Researcher: The target is a DUF2141 domain-containing protein from Pseudoalteromonas.

Target sequence: MRHKLIKLSTLGMILMATKSAAANNVQIKITNIDTNRPGQIMVMLFEQEGFPVKHDKALQTQFYSPTEASLLVEFTTTKKELAIKVLHDEDNSQKTSKNWTGIIPSEGLGFSNGARISWRGPPKFHDAKLSLADIQSPISISISYP

Starting minibinder sequence: DDDEDADPEQLAALLRLLRRLFPFFEDFLEEAGPEADEEYAEYFFWFAISELNRFGRRYPGVSERVIERRFRRFRRRAMRALRRFRRAQ

Here is the predicted structure of the unmutated complex.
């Protein structure tokens, strides 16, 4: 008979919430935006898959007008490790495309963790990776135009 | 022909830069391996254009038109090398 009363008190402890993973708020300061160029600033979050070339593999993508030389943007994510790519998409193709005819400017690129384009090509995920438990907000990403 | 209007020493420097870029492109293909395709190669061309724009700012004796024409020749040669590389994969 007393065992029923004990089980009723433990029933209150069954309200253990199924906790979703805590979301992290990630602030990014994008700098060196050329406001004289048309189009949009794309800010893309990646895990390793598809980084940095396959934009359809980005976890999230945000679009901003290039009206100021710097932007402060935010993401919320449950992921613990990410890389960030910034693209000044001048023709709204949503691709890293170059239209080099000697007059048309090449599109601007920026990567997290100080990663850069080199003769070896685009950065690897490891080079651009952020461990979100360890970062200080805001993360600074400077756009480079070639 | 437009090359004839360029400063000879600065034109020679441009040609040396382009000569260095091609082995770098070949090494880039080797590191990319099976992932090397046209879209991937555009990142090398981004790097190459960055180097050529830096060159143009430092060496005004070579016009943008000459640099552009030489880059287009480089790009055609590089794309042929990419296609050969992909067939060999």
């Amino acid at each position: 008979m007393r065992h029923k009363l004990i089980k009723l008190s433990t029933l209150g402890m069954i309200l253990m919430a199924t906790k979703s993973a805590a979301a992290n708020n990630v602030q990014i300061k994008i700098t060196n935006i050329d406001t004289n160029r048309p189009g949009q600033i794309m800010v893309m979050l990646f895990e390793q898959e598809g980084f940095p070339v396959k934009h359809d593999k980005a976890l999230q993508t945000q679009f901003y007008s290039p009206t100021e030389a710097s932007l402060l943007v935010e993401f919320t994510t449950t992921k613990k490790e990410l890389a960030i790519k910034v693209l000044h998409d001048e023709d709204n193709s949503q691709k890293t495309s170059k239209n080099w005819t000697g007059i048309i400017p090449s599109e601007g690129l920026g990567f997290s963790n100080g990663a850069r384009i080199s003769w070896r090509g685009p950065p690897k995920f490891h080079d651009a990776k952020l461990s979100l438990a360890d970062i200080q907000s805001p993360i600074s990403i400077s756009i480079s135009y070639p | 022909d437009d090359d004839e209007d360029a400063d000879p020493e600065q034109l020679a420097a441009l040609l040396r830069l382009l000569r260095r870029l091609f082995p770098f492109f070949e090494d880039f293909l080797e590191e990319a391996g099976p992932e090397a395709d046209e879209e991937y190669a555009e990142y090398f061309f981004w790097f190459a254009i960055s180097e050529l724009n830096r060159f143009g700012r430092r060496y005004p004796g070579v016009s943008e038109r000459v640099i552009e024409r030489r880059f287009r020749r480089f790009r055609r040669r590089a794309m042929r090398a990419l296609r050969r590389f992909r067939r060999a994969q």

Modeller: Every structure and every effect on binding described here is a computed prediction, not a measurement.

Researcher: What does p.Trp46Met, in the binder's second helix, do?

Modeller: It ranks worse than the parent sequence. Tryptophan hydrogen-bonds to the backbone of target Glu107 and lies against Leu109, Ile117, Ser144, Tyr145 and Pro146. Methionine keeps only Leu109, so a thin, flexible chain seems unable to cover this broad patch.

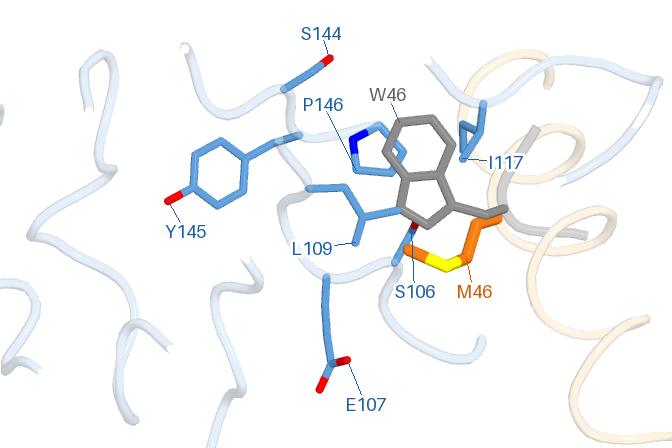
The p.Trp46Met site with target Glu107, Leu109, Ile117 and Pro146, showing the old side chain in gray, the new one in orange and target residues in blue. Dashes in these pictures mark polar contacts in a single prediction; the text follows the consensus of the predictions, so the two can differ.

Researcher: And p.Ser50Phe, a turn along that helix?

Modeller: This mutation is predicted to diminish binding. Either residue touches target Pro146, and binder Asn53 and Glu64 pick up contacts with target Trp100. The extra contacts don't explain the decline, though the ring may be too bulky for serine's place.

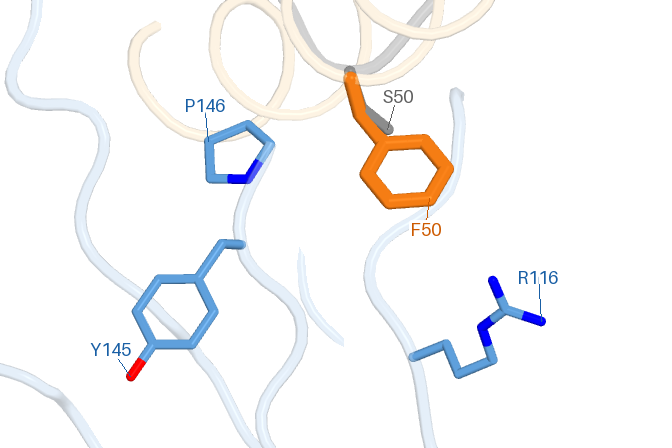
The p.Ser50Phe site with target Arg116, Tyr145 and Pro146.

Researcher: How does p.Phe28Glu fare in the first helix?

Modeller: It comes out behind in the prediction. Glutamate still meets target Arg120 and Gly121 and adds a salt bridge to Lys124. Elsewhere, binder Tyr43 settles against target Lys85, while binder Asp27 leaves target Trp119. The new charge pair probably cannot repay the loss of a nonpolar ring.

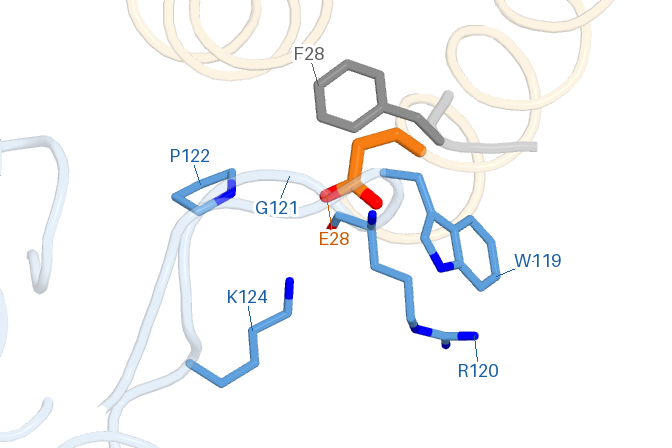
The p.Phe28Glu site with target Trp119, Arg120, Gly121 and Lys124.

Researcher: What about p.Tyr43Arg, in the second helix?

Modeller: That variant ranks far worse. Tyrosine sits among target Val53, Leu109, Ile117 and Pro122 and hydrogen-bonds to Lys85. With arginine, the binder has no reliable predicted placement, so its contacts are unknown. A positive charge plausibly suits neither the nonpolar surroundings nor the lysine.

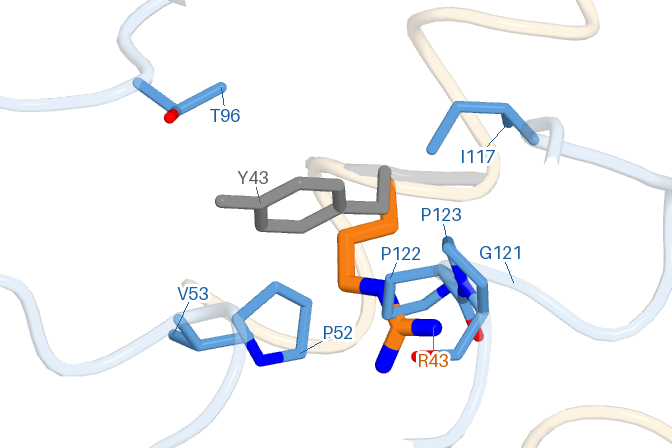
The p.Tyr43Arg variant laid onto the parent's pose, with target Val53, Ile117 and Pro122.

Researcher: What happens with p.Ser50Ile?

Modeller: It scores far below the parent sequence. Serine rests against target Pro146, but the isoleucine complex is too uncertain to interpret. Both larger replacements lose ground, which suggests limited room, and isoleucine's branching next to the backbone may be especially awkward.

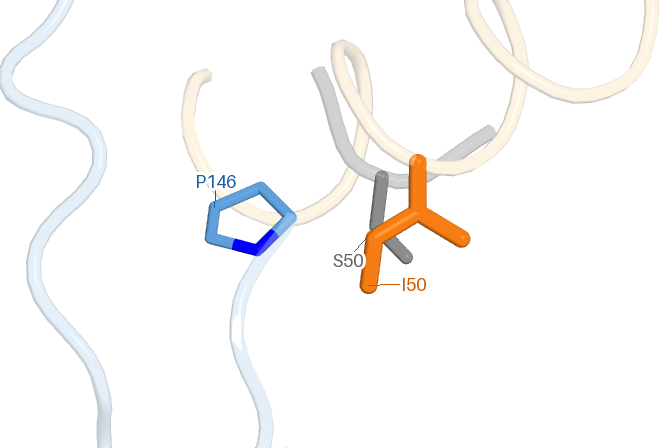
The p.Ser50Ile site with target Pro146.

Researcher: How does p.Trp46Phe compare?

Modeller: It ranks about level, so tryptophan stays. Phenylalanine holds on to target Leu109, Ile117, Ser144 and Pro146, giving up Tyr145 and the hydrogen bond to Glu107. Set beside methionine, this suggests that aromatic coverage matters more than that bond.

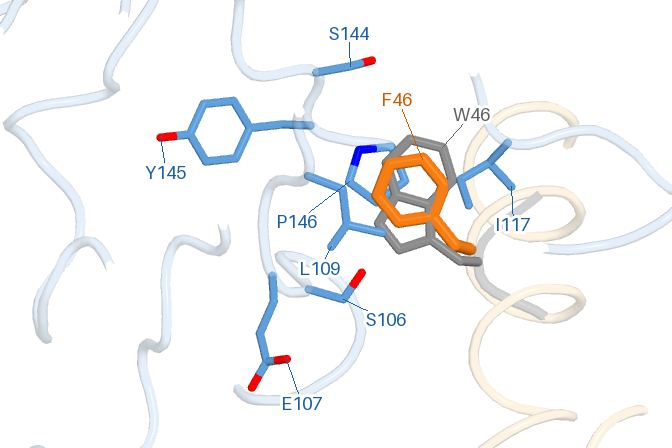
The p.Trp46Phe site with target Glu107, Leu109, Ile117 and Pro146.

Researcher: And p.Glu35Asp, in the loop between the first two helices?

Modeller: The prediction is essentially unchanged, and glutamate is retained. Neither acid makes a lasting contact with the target, which may be why shortening the side chain matters little. Binder Phe71 loses touch with target Trp100 at no apparent cost.

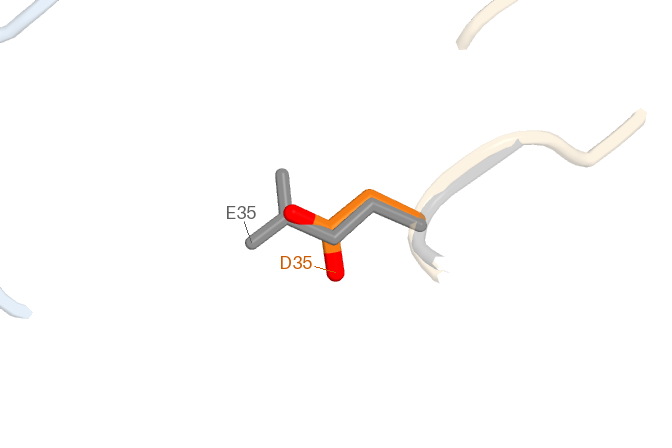
The p.Glu35Asp site, with no target residue near enough to draw.

Researcher: Where does p.Tyr43Glu land?

Modeller: Far behind the parent sequence. Glutamate forms a salt bridge with target Lys85 and keeps Val53 and Pro122, but loses Leu109 and Ile117. Although binder Phe28 gains target Pro122, binder Asp27 and Phe44 part from target Trp119, and binder Glu39 from target Val53. Either charge fares badly at position 43, so the site probably needs a large, uncharged ring.

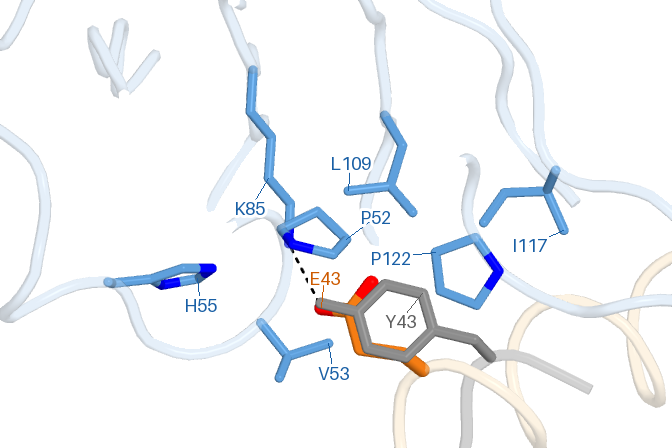
The p.Tyr43Glu site with target Val53, Lys85, Leu109, Ile117 and Pro122.

Researcher: What does p.Tyr40Asp do, early in the second helix?

Modeller: It is predicted to diminish binding. Tyrosine leans on target Val53 and Pro122 and hydrogen-bonds to Lys124, whereas aspartate only grazes Val53. It appears too short to span the gap.

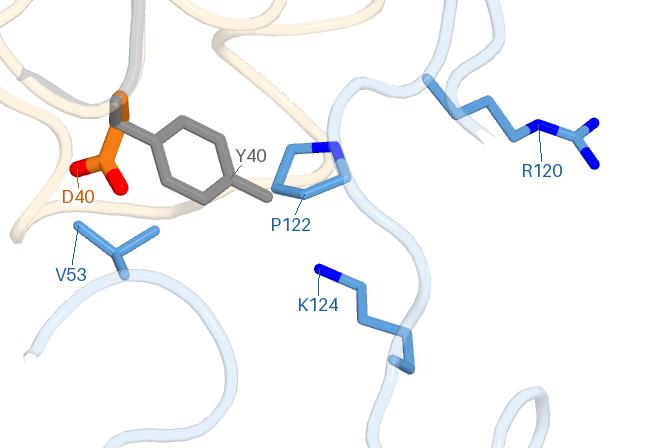
The p.Tyr40Asp site with target Val53, Pro122 and Lys124.

Researcher: How about p.Trp46Val?

Modeller: Valine scores below tryptophan. It reaches target Leu109 and Ile117, but the contacts with Ser144, Tyr145 and Pro146 disappear, along with the Glu107 hydrogen bond. As with methionine, being hydrophobic seems insufficient without a ring's breadth.

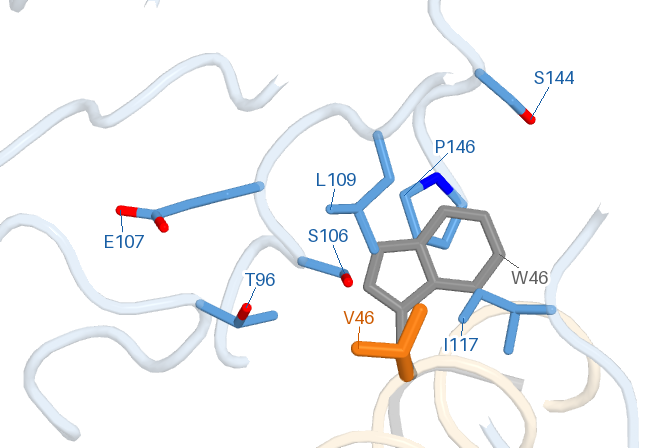
The p.Trp46Val site with target Glu107, Leu109, Ile117 and Pro146.

Researcher: And next door, p.Phe47Asp?

Modeller: It comes out far behind. Phenylalanine lies against target Ser118 and Trp119, and the aspartate variant yields no trustworthy arrangement of the complex. A likely reason is that it removes aromatic packing and puts a charge where shedding water is costly.

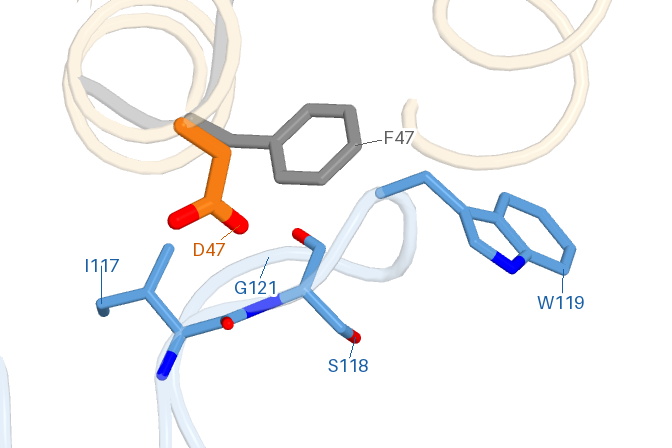
The p.Phe47Asp variant laid onto the parent's pose, with target Ser118 and Trp119.

Researcher: What comes of p.Glu64Arg, in the third helix?

Modeller: It is predicted to boost binding, and this variant becomes the parent sequence. Neither residue touches the target consistently, though binder Ile49 gains a contact with target Pro105. Reversing the charge might shift the helices or their electrostatics, but direct contacts at position 64 offer no explanation.

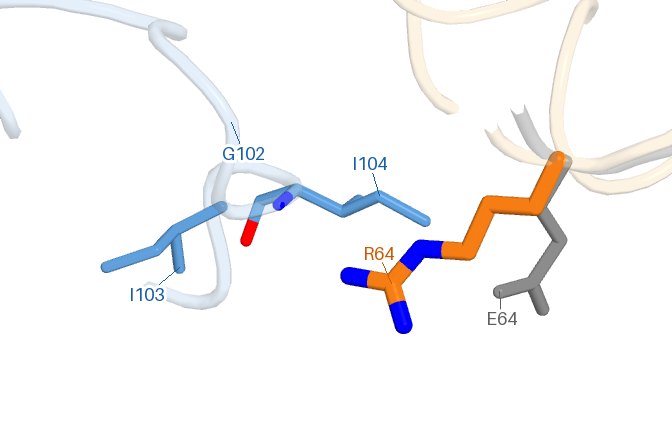
The p.Glu64Arg site with target Gly102, Ile103 and Ile104.

Researcher: On that background, what does p.Tyr40Arg do?

Modeller: It scores about the same and is not carried forward. Arginine keeps target Pro122 while losing Val53 and the hydrogen bond to Lys124. Its long chain may supply packing that aspartate cannot, although those two mutations are judged against different parents.

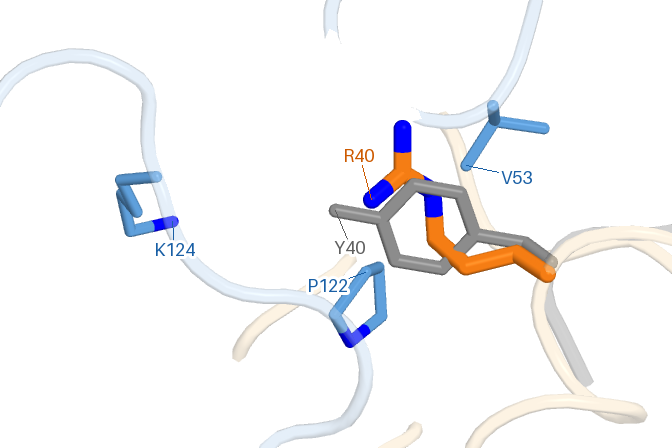
The p.Tyr40Arg site with target Val53, Pro122 and Lys124.

Researcher: How does p.Asp27Arg fare in the first helix?

Modeller: It ranks better and joins Arg64 in the parent sequence. Both residues touch target Trp119, and now binder Glu31 does too. Arginine can lie favorably along an aromatic ring, which may outweigh bringing its positive charge close to target Arg120.

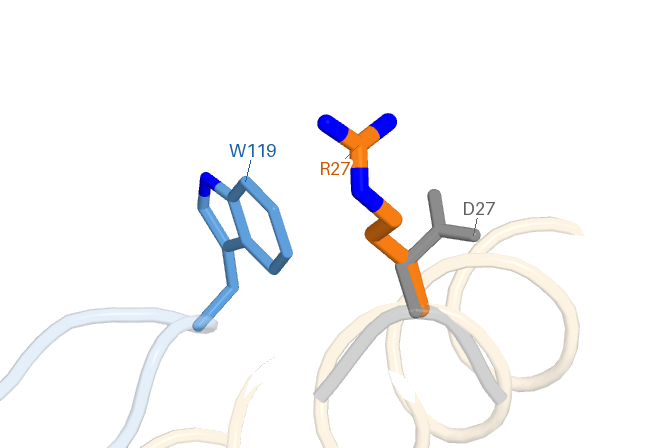
The p.Asp27Arg site with target Trp119.

Researcher: What about p.Glu35Asp in this parent sequence?

Modeller: Again it comes out level, and glutamate stays. Here binder Glu35 has a salt bridge to target Lys124, which the shorter aspartate loses. That bridge apparently contributes little.

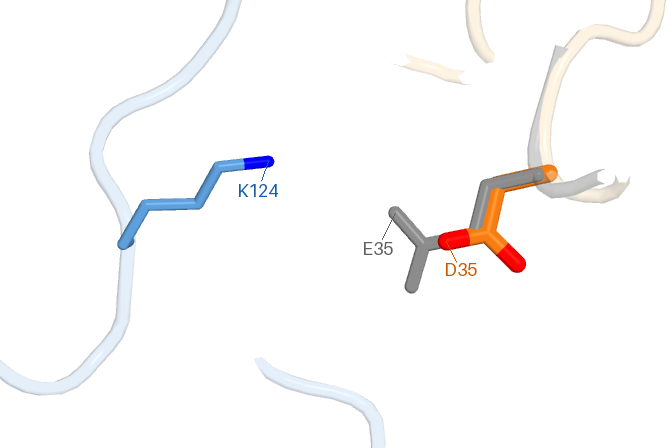
The p.Glu35Asp site with target Lys124.

Researcher: And p.Phe24Leu, in the first helix?

Modeller: Leucine comes out ahead in the prediction and is kept. Both side chains rest on target Trp119, so the contacts don't account for the gain. The smaller hydrophobic group may simply fit against the tryptophan more comfortably.

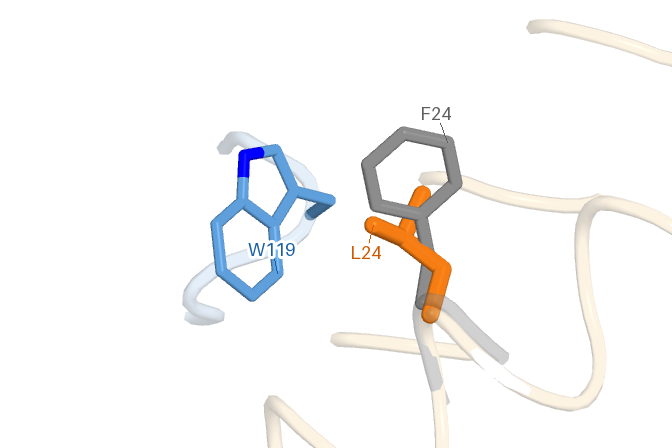
The p.Phe24Leu site with target Trp119.

Researcher: Which design ranks best overall?

Modeller: The one carrying p.Phe24Leu/p.Asp27Arg/p.Glu64Arg. It ranks far better than the start, and its interface is predicted with confidence.

Its sequence: DDDEDADPEQLAALLRLLRRLFPLFERFLEEAGPEADEEYAEYFFWFAISELNRFGRRYPGVSRRVIERRFRRFRRRAMRALRRFRRAQ

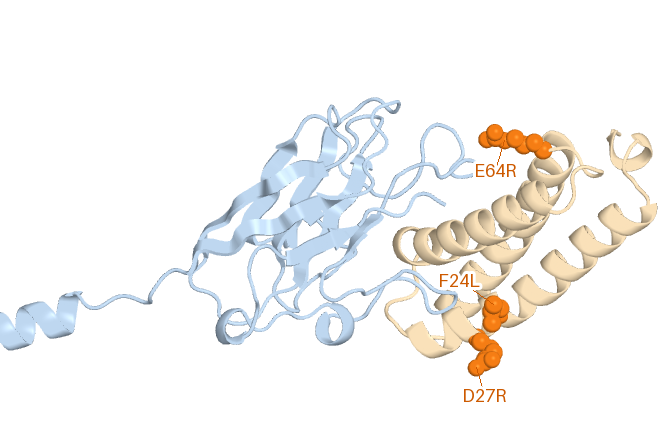
The whole final complex, with the target pale blue, the binder pale orange and the changed side chains Leu24, Arg27 and Arg64 as orange spheres.

Researcher: What does this target want from a binder?

Modeller: The predictions favor an aromatic face on the binder's second helix. That means tyrosine at 43 among target Val53, Leu109, Ile117 and Pro122, tryptophan or phenylalanine at 46 reaching from target Leu109 to Pro146, and phenylalanine at 47 against target Trp119. Binder position 40 seems to need the reach of tyrosine or arginine, while 50 does best with the small serine.

On the first helix, they favor binder Leu24, Arg27 and Phe28 gathered around target Trp119. Arginine is also preferred to glutamate at binder position 64, for unclear reasons, and either acid serves at 35.

They disfavor charged residues at binder position 43, acids at 28, 40 and 47, smaller nonaromatic side chains at 46, and bulky hydrophobic ones at 50. In particular, they favor keeping a well-packed ring over trading it for a salt bridge.